# Designing a nanobody against a bacterial nitroreductase

The target is a bacterial nitroreductase. The site spans its N-terminal segment, a helix with the following loop, and neighboring strands.

Target sequence: MADTELAPNLPQWMKDHAERYLSSGGTDGHIYTLSRPGAPEITVPSLLLTTAGRKSGQRYLFPLFYGRTGGSYFVIASKGGAPEHPGWYRNILANPEVVIQVGTETMPAKARTATGEERARLWQQAVEFFPPYADYKVKAGEREIPVVVLDPVR

Starting nanobody: EVQLVESGGGLVQPGGSLTLSCAASGFSVRTNQMAWYRQAPGKKRELVAGILPLDIPLYMDSVKGRFTISRDNAKNSVYLQMNSLRAEDTAVYYCAAVVRVRGTPQQYWGQGTLVTVSS

Predicted structure:
Amino acid sequence: MADTELAPNLPQWMKDHAERYLSSGGTDGHIYTLSRPGAPEITVPSLLLTTAGRKSGQRYLFPLFYGRTGGSYFVIASKGGAPEHPGWYRNILANPEVVIQVGTETMPAKARTATGEERARLWQQAVEFFPPYADYKVKAGEREIPVVVLDPVR
Amino acid sequence: EVQLVESGGGLVQPGGSLTLSCAASGFSVRTNQMAWYRQAPGKKRELVAGILPLDIPLYMDSVKGRFTISRDNAKNSVYLQMNSLRAEDTAVYYCAAVVRVRGTPQQYWGQGTLVTVSS
Repeated sequence: MADTELAPNLPQWMKDHAERYLSSGGTDGHIYTLSRPGAPEITVPSLLLTTAGRKSGQRYLFPLFYGRTGGSYFVIASKGGAPEHPGWYRNILANPEVVIQVGTETMPAKARTATGEERARLWQQAVEFFPPYADYKVKAGEREIPVVVLDPVR
Repeated sequence: EVQLVESGGGLVQPGGSLTLSCAASGFSVRTNQMAWYRQAPGKKRELVAGILPLDIPLYMDSVKGRFTISRDNAKNSVYLQMNSLRAEDTAVYYCAAVVRVRGTPQQYWGQGTLVTVSS
């Protein structure tokens, strides 16, 4: 099986978060707390997503905030509102078979991009649990930020 | 009575190799997350390499391509093959496991084994 790395160029806070998540077996890191001056504290669940690289098969691990939809999870390919898609999204377009760790549980999953009414509904839920996504939408300009559903393979 | 016992540390020249071993007891390495961490003097303990659930090997960027983690289920042991060693690899290396106890993950650590990379 191909080796895994933490994704390159993650900000230090994301690296620290992923390392706590991994080292604790998921008992630390599942819930992320964002504190901003003058704003209410935000608590949001997070998962670790492992994707295969498009060219080498090298696996990369990304910490991401998530929501639930039925028996599945969804994540937002926001990249903080950058004008280009994050690498993990490009990876899942090439190979949608992923591994996710949600809290203390690790499972294989299949990724798919939500479209139409499903995307609209899940996007609204994402803004509710993590309001900064609304700002990221503005920053992304012409890029429509993908909403990705992760369907566990049971 | 989970126990982890590291061995194989020592003094090695830059560019050299060492193999660290971790003998586990009280649980199976086959079914539990295993990892190697290191702590250099004056620095915090950091993850080096691991075998995550579903047998996914993980390497931190600083060691990728030089270190290899492996396990031997028959000996209930994990290994860290360290090649192309550099002075910055000098540290105490710790074996760690995440073991479910009554359904709850618990983290366990060995005593550490010293690796010194020096001319």

All structures and binding effects here are computed predictions, not measurements. Residues are numbered sequentially along each chain, without an antibody scheme. Each design mutates the template, meaning the best design so far.

## Leu58Val + Arg100Gln

What follows from shortening a CDR2 leucine and neutralizing a CDR3 arginine?

Result: The design is predicted to bind far more weakly. Leu58 lay against target Thr4 and Glu5, while Arg100 formed a salt bridge with target Glu105 and hydrogen-bonded to the target's Thr104 backbone. No reliable pose remains, perhaps because valine reaches less far and glutamine lacks the charge.

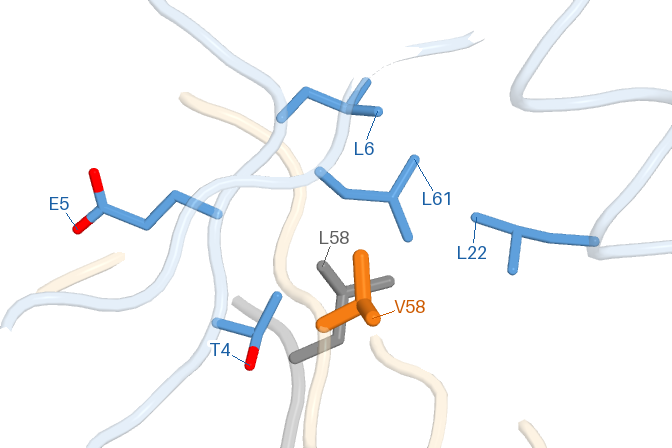
Leu58Val is shown with the old side chain gray, the new one orange, and target residues including Thr4 and Glu5 blue. Dashes in these pictures mark polar contacts in a single prediction; the text follows the consensus of the predictions, so the two can differ.

## Leu54Phe + Leu58Pro

How do phenylalanine and proline fare in CDR2?

Result: The pair is computed to be strongly unfavorable. Leu54 nestled against target Val99, Thr106 and Met107, but the mutant cannot be placed confidently. Proline might distort the neighboring backbone pairing with target Thr4.

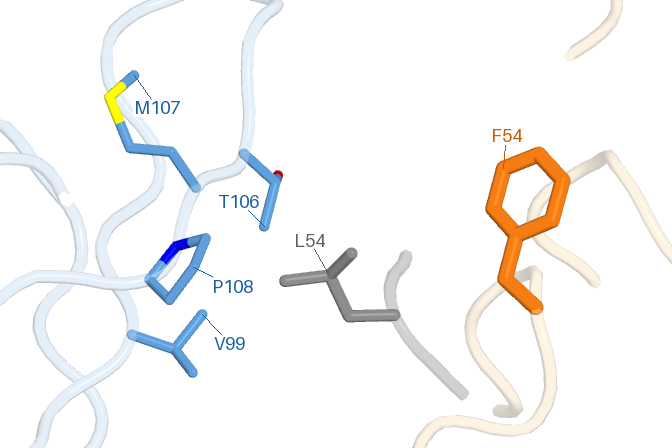
Leu54Phe is overlaid on the template's pose near target Val99, Thr106 and Met107.

## Leu54Ala + Val98Thr

What if CDR2 gets a smaller side chain and CDR3 gains a hydroxyl?

Result: The modelled interaction gets much weaker, and its geometry is uncertain. Alanine probably covers less of Leu54's largely nonpolar patch, while threonine adds polarity where Val98 touched target Gly25.

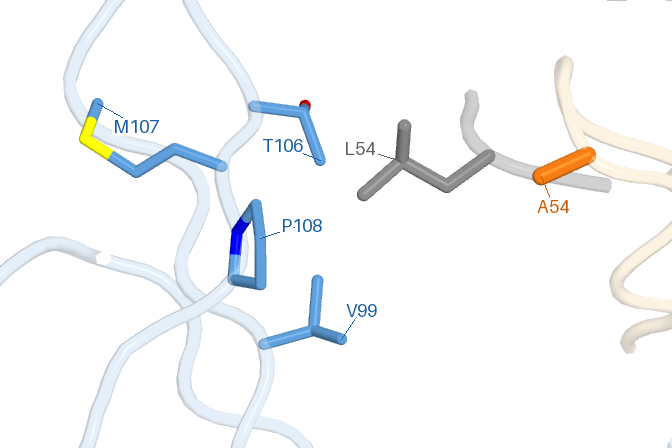
Leu54Ala is overlaid on the template's pose beside target Val99, Thr106 and Met107.

## Ile56Trp + Tyr59Asn

What comes of adding one aromatic residue to CDR2 and removing another?

Result: This design is far inferior by the score and has no dependable pose. Tryptophan may crowd target Val99, which Ile56 contacted, and asparagine may lose tyrosine's packing against target Asp3.

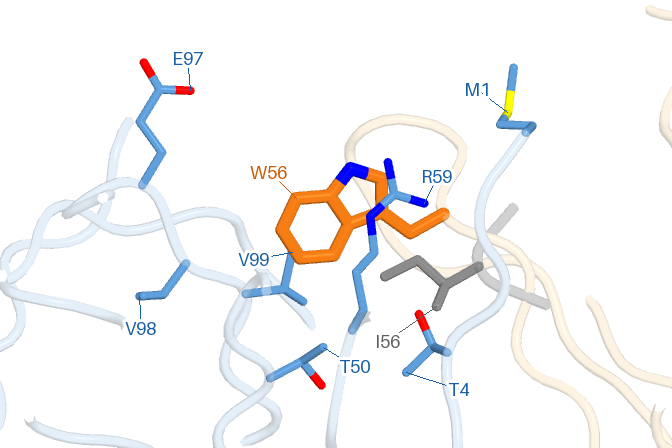
Ile56Trp appears with target Thr4, Thr50 and Val99.

## Arg100Lys + Thr104Ile

How do lysine and isoleucine fare in CDR3?

Result: The design is predicted to bind more tightly and becomes the template. Lysine, still positive, keeps the salt bridge to target Glu105 and the hydrogen bond to the target's Thr104 backbone. Binder position 104 has no persistent contact before or after. Elsewhere, binder Met60 now meets target Glu19, and binder Pro105 meets target Gly25, suggesting an indirect benefit from either or both mutations.

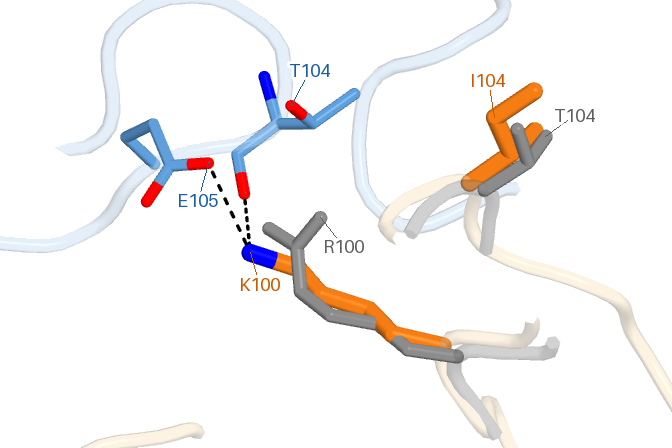
Arg100Lys + Thr104Ile is shown with target Thr104 and Glu105.

## Gln33Leu + Pro53His

What if CDR1 loses an amide and CDR2 a proline?

Result: Predicted binding is much weaker, with no trustworthy placement. Leucine cannot reproduce Gln33's side-chain hydrogen bond to the backbone of target Leu22. Histidine may reshape the loop where Pro53 rested on target Thr106.

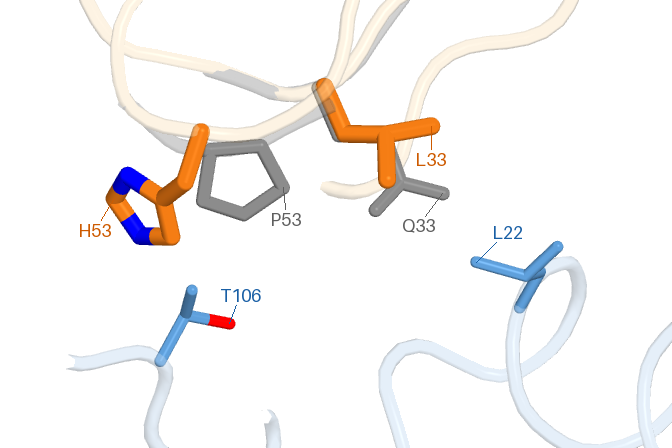
Gln33Leu + Pro53His is drawn with target Leu22 and Thr106.

## Asp55Glu + Val98Ala

What does lengthening a CDR2 acid while trimming a CDR3 valine do?

Result: The combination is computed to be highly unfavorable. Asp55 only grazed target Met1, and Val98 touched target Gly25. Without a credible new pose, these modest contacts leave the large drop unexplained.

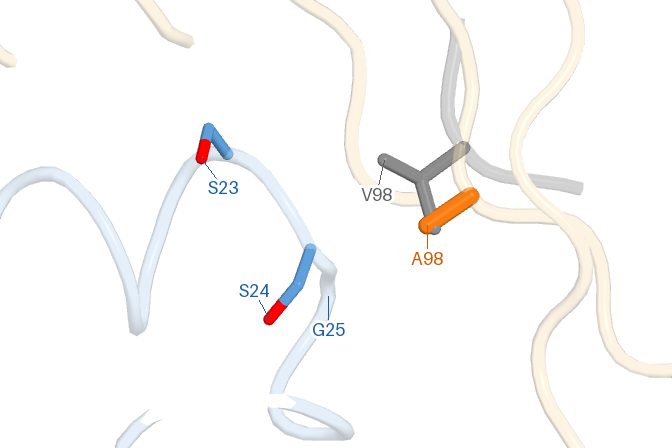
Val98Ala appears beside target Ser23, Ser24 and Gly25.

## Leu54Gln + Val98Gln

How does glutamine fare in both CDR2 and CDR3?

Result: The modelled interaction weakens sharply, and no clear arrangement emerges. Polar amides may be poor substitutes for Leu54 against target Val99 and Met107, and for Val98 against target Gly25.

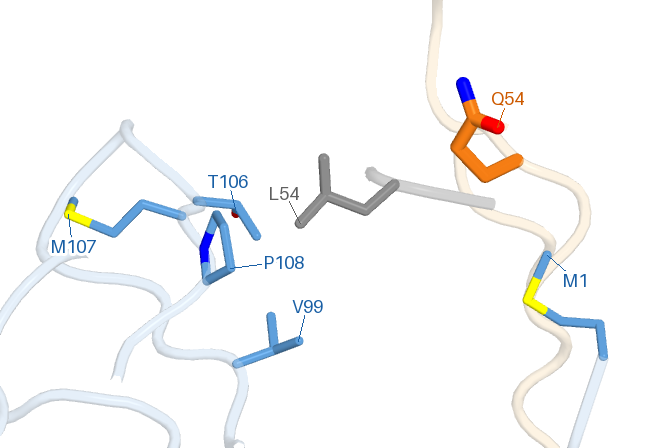
Leu54Gln is superimposed on the template's pose near target Val99, Thr106 and Met107.

## Leu54Tyr + Ile56Trp

What happens with two more aromatic residues in CDR2?

Result: By the score, the design is far inferior. Both original side chains leaned on target Val99, so larger rings might compete for room, although their placement is unresolved.

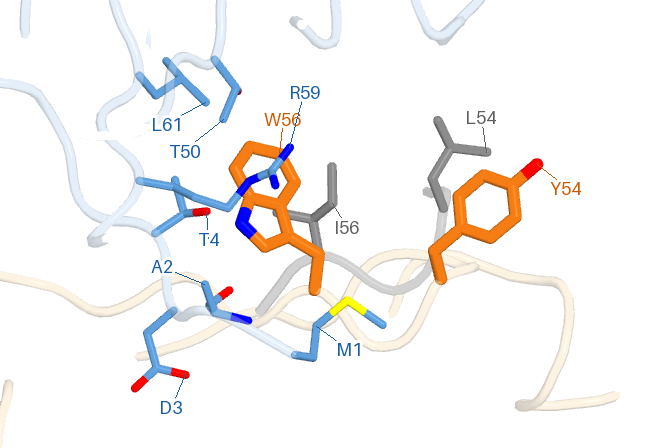
Leu54Tyr + Ile56Trp is overlaid on the template's pose with target Met1, Thr4 and Thr50.

## Leu54Ile + Leu58Phe

What if two CDR2 leucines become other hydrophobic residues?

Result: Much weaker binding is predicted, without a convincing pose. Shape may matter: isoleucine branches earlier than the leucine facing target Val99, and phenylalanine is bulkier than the one beside target Thr4 and Glu5.

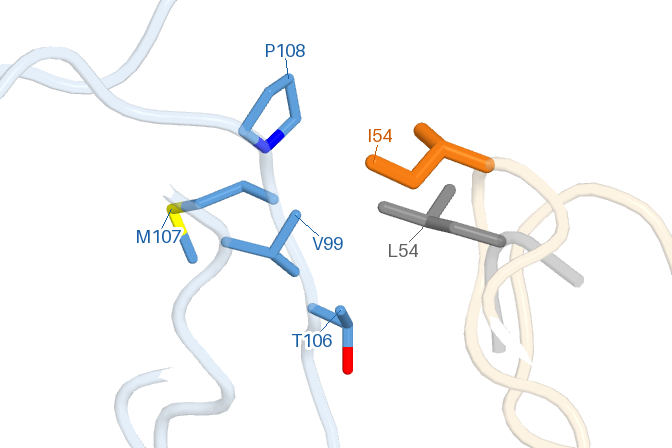
Leu54Ile is shown with target Val99, Thr106 and Met107.

## Pro57Ile + Val99Ile

How does isoleucine fare in both CDR2 and CDR3?

Result: The pair is computed to be favorable, and this design becomes the template. Ile57 keeps the backbone pairing with target Thr4 but loses another hydrogen bond to it, along with proline's packing against target Ala2 and Asp3. Binder position 99 has no lasting contact in either form.

Binder Leu47 and Ile56 gain contacts with target Glu19 and Thr4, respectively, while binder Val98 leaves target Gly25. The interface may have settled differently, but neither mutation can be credited alone.

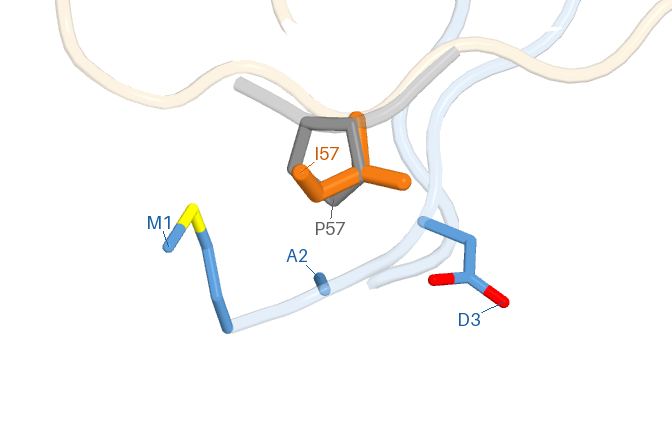
Pro57Ile appears with target Met1, Ala2 and Asp3.

## Pro53Leu + Leu54Val

What follows from enlarging one CDR2 residue and shrinking its neighbor?

Result: The modelled interaction becomes far weaker, leaving the pose in doubt. Pro53 and Leu54 both contacted target Thr106, and a looser loop with a shorter side chain may spoil that fit.

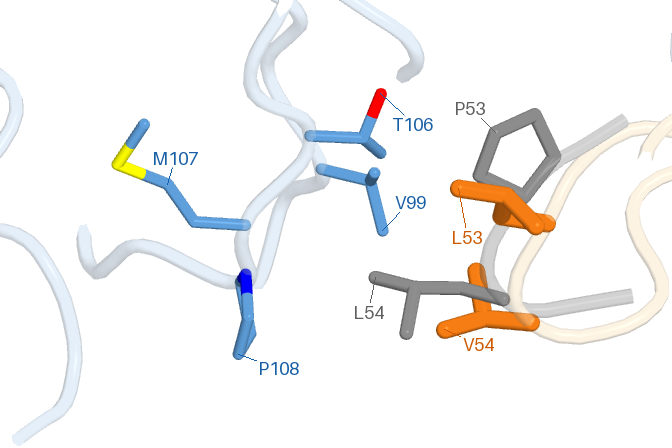
Pro53Leu + Leu54Val is drawn beside target Val99, Thr106 and Met107.

## Asp55Val + Tyr59Arg

What does making CDR2 more positive do?

Result: The design is predicted to bind much more weakly. Val55 still touches target Met1. Arg59 keeps the backbone bond to target Thr4 and replaces tyrosine's packing against target Asp3 with a salt bridge. However, binder Lys64 loses its hydrogen bond to target Gln58, and binder Gln107 its packing against target Ser23. The new charge pair may not repay these losses.

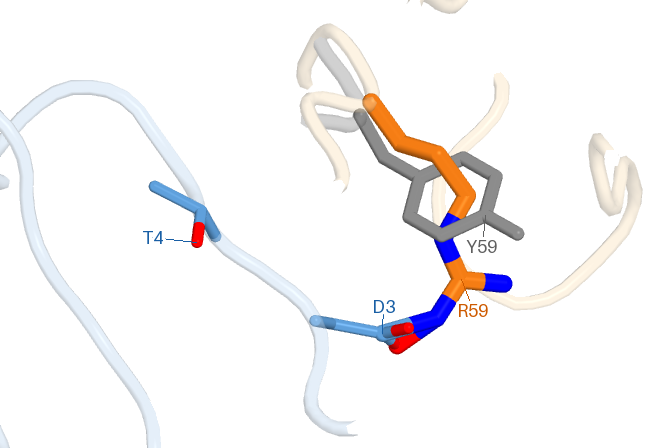
Tyr59Arg is shown with target Asp3 and Thr4.

## Leu54Ile + Pro105Tyr

What if a leucine isomer in CDR2 accompanies a tyrosine in CDR3?

Result: This pairing is computed to be very unfavorable and yields no reliable geometry. Pro105 fitted against target Gly25, Thr27 and Thr104, where tyrosine may be too large. Leu54Ile, again paired with another mutation, may also contribute.

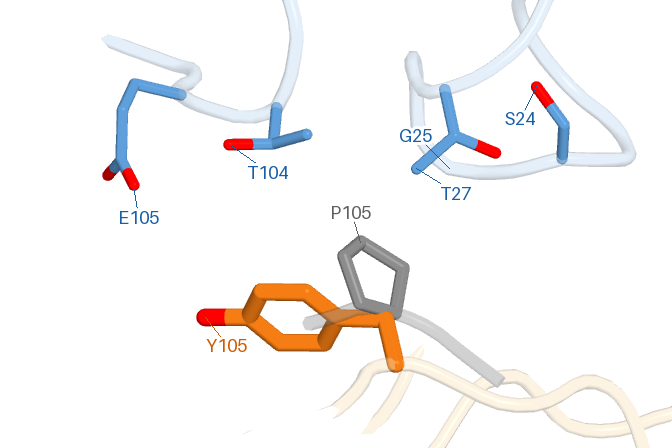
Pro105Tyr is overlaid on the template's pose near target Gly25, Thr27 and Thr104.

## Ile57Asp + Pro105Ala

How do a CDR2 aspartate and a CDR3 alanine fare?

Result: The design is greatly inferior by the score, and its placement is uncertain. Ile57 paired with the backbone of target Thr4, so aspartate could be repelled by nearby target Asp3. Alanine lacks proline's rigidity and some of its packing surface.

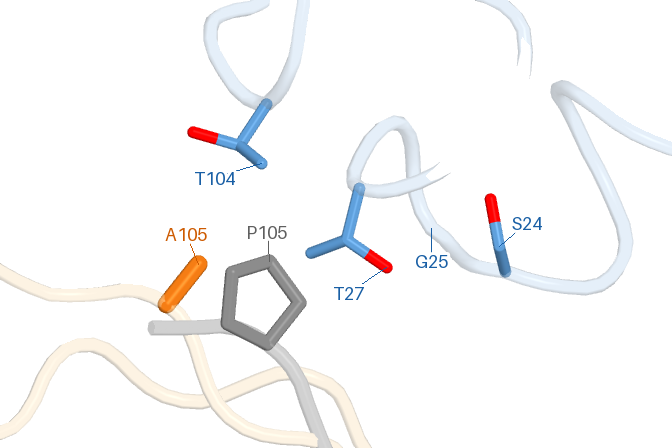
Pro105Ala appears with target Gly25, Thr27 and Thr104.

## Asp55Lys + Leu58Tyr

What comes of reversing a charge and adding a ring in CDR2?

Result: Modelled binding weakens greatly, with no well-defined pose. Asp55 contacted target Met1, and Leu58 lay along target Thr4 and Glu5. Tyrosine may fit that strand poorly, though lysine's effect cannot be separated.

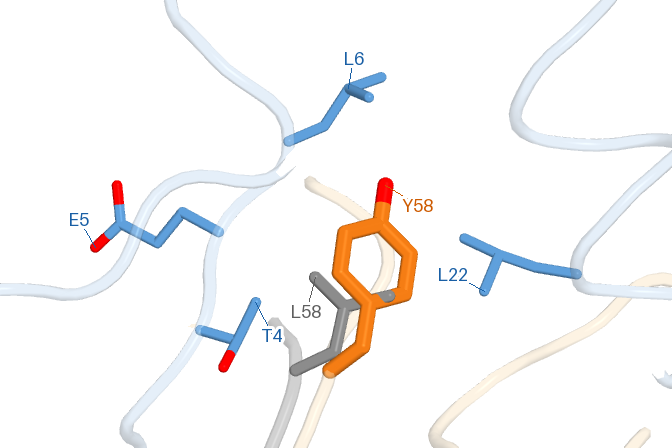
Leu58Tyr is drawn with target Thr4, Glu5, Leu6 and Leu22.

## Pro57Ile + Val99Ile + Arg100Lys + Thr104Ile

The best design carries these four mutations. It is predicted to bind far more tightly than the starting nanobody, with moderate confidence in its interface.

Final sequence: EVQLVESGGGLVQPGGSLTLSCAASGFSVRTNQMAWYRQAPGKKRELVAGILPLDIILYMDSVKGRFTISRDNAKNSVYLQMNSLRAEDTAVYYCAAVIKVRGIPQQYWGQGTLVTVSS

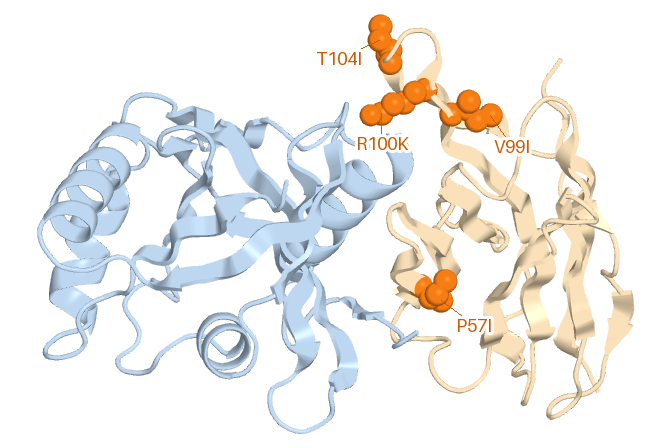
The final complex shows the target in pale blue, the binder in pale orange and the mutated side chains as orange spheres.

## What this target wants

The predictions favor a CDR2 whose backbone pairs with target Thr4 at binder positions 57 and 59, supported by aliphatic side chains: Leu54 and Ile56 on target Val99, and Leu58 along target Thr4 and Glu5. Compact prolines at 53 and 105 and aromatic Tyr59 add packing.

Around this core, the favored design places binder Gln33 and Gln107 within hydrogen-bonding reach of the target helix backbone. Its charges are complementary: binder Lys44, Lys64, Lys100 and Asp61 meet target Asp16, Glu5, Glu105 and Lys15, respectively.

The predictions argue against replacing binder Leu54 or Leu58, adding bulky rings at 56 or 105, putting an acid at 57, or removing the positive charge at 100. Because every mutation came with a partner, these single-position preferences remain inferences.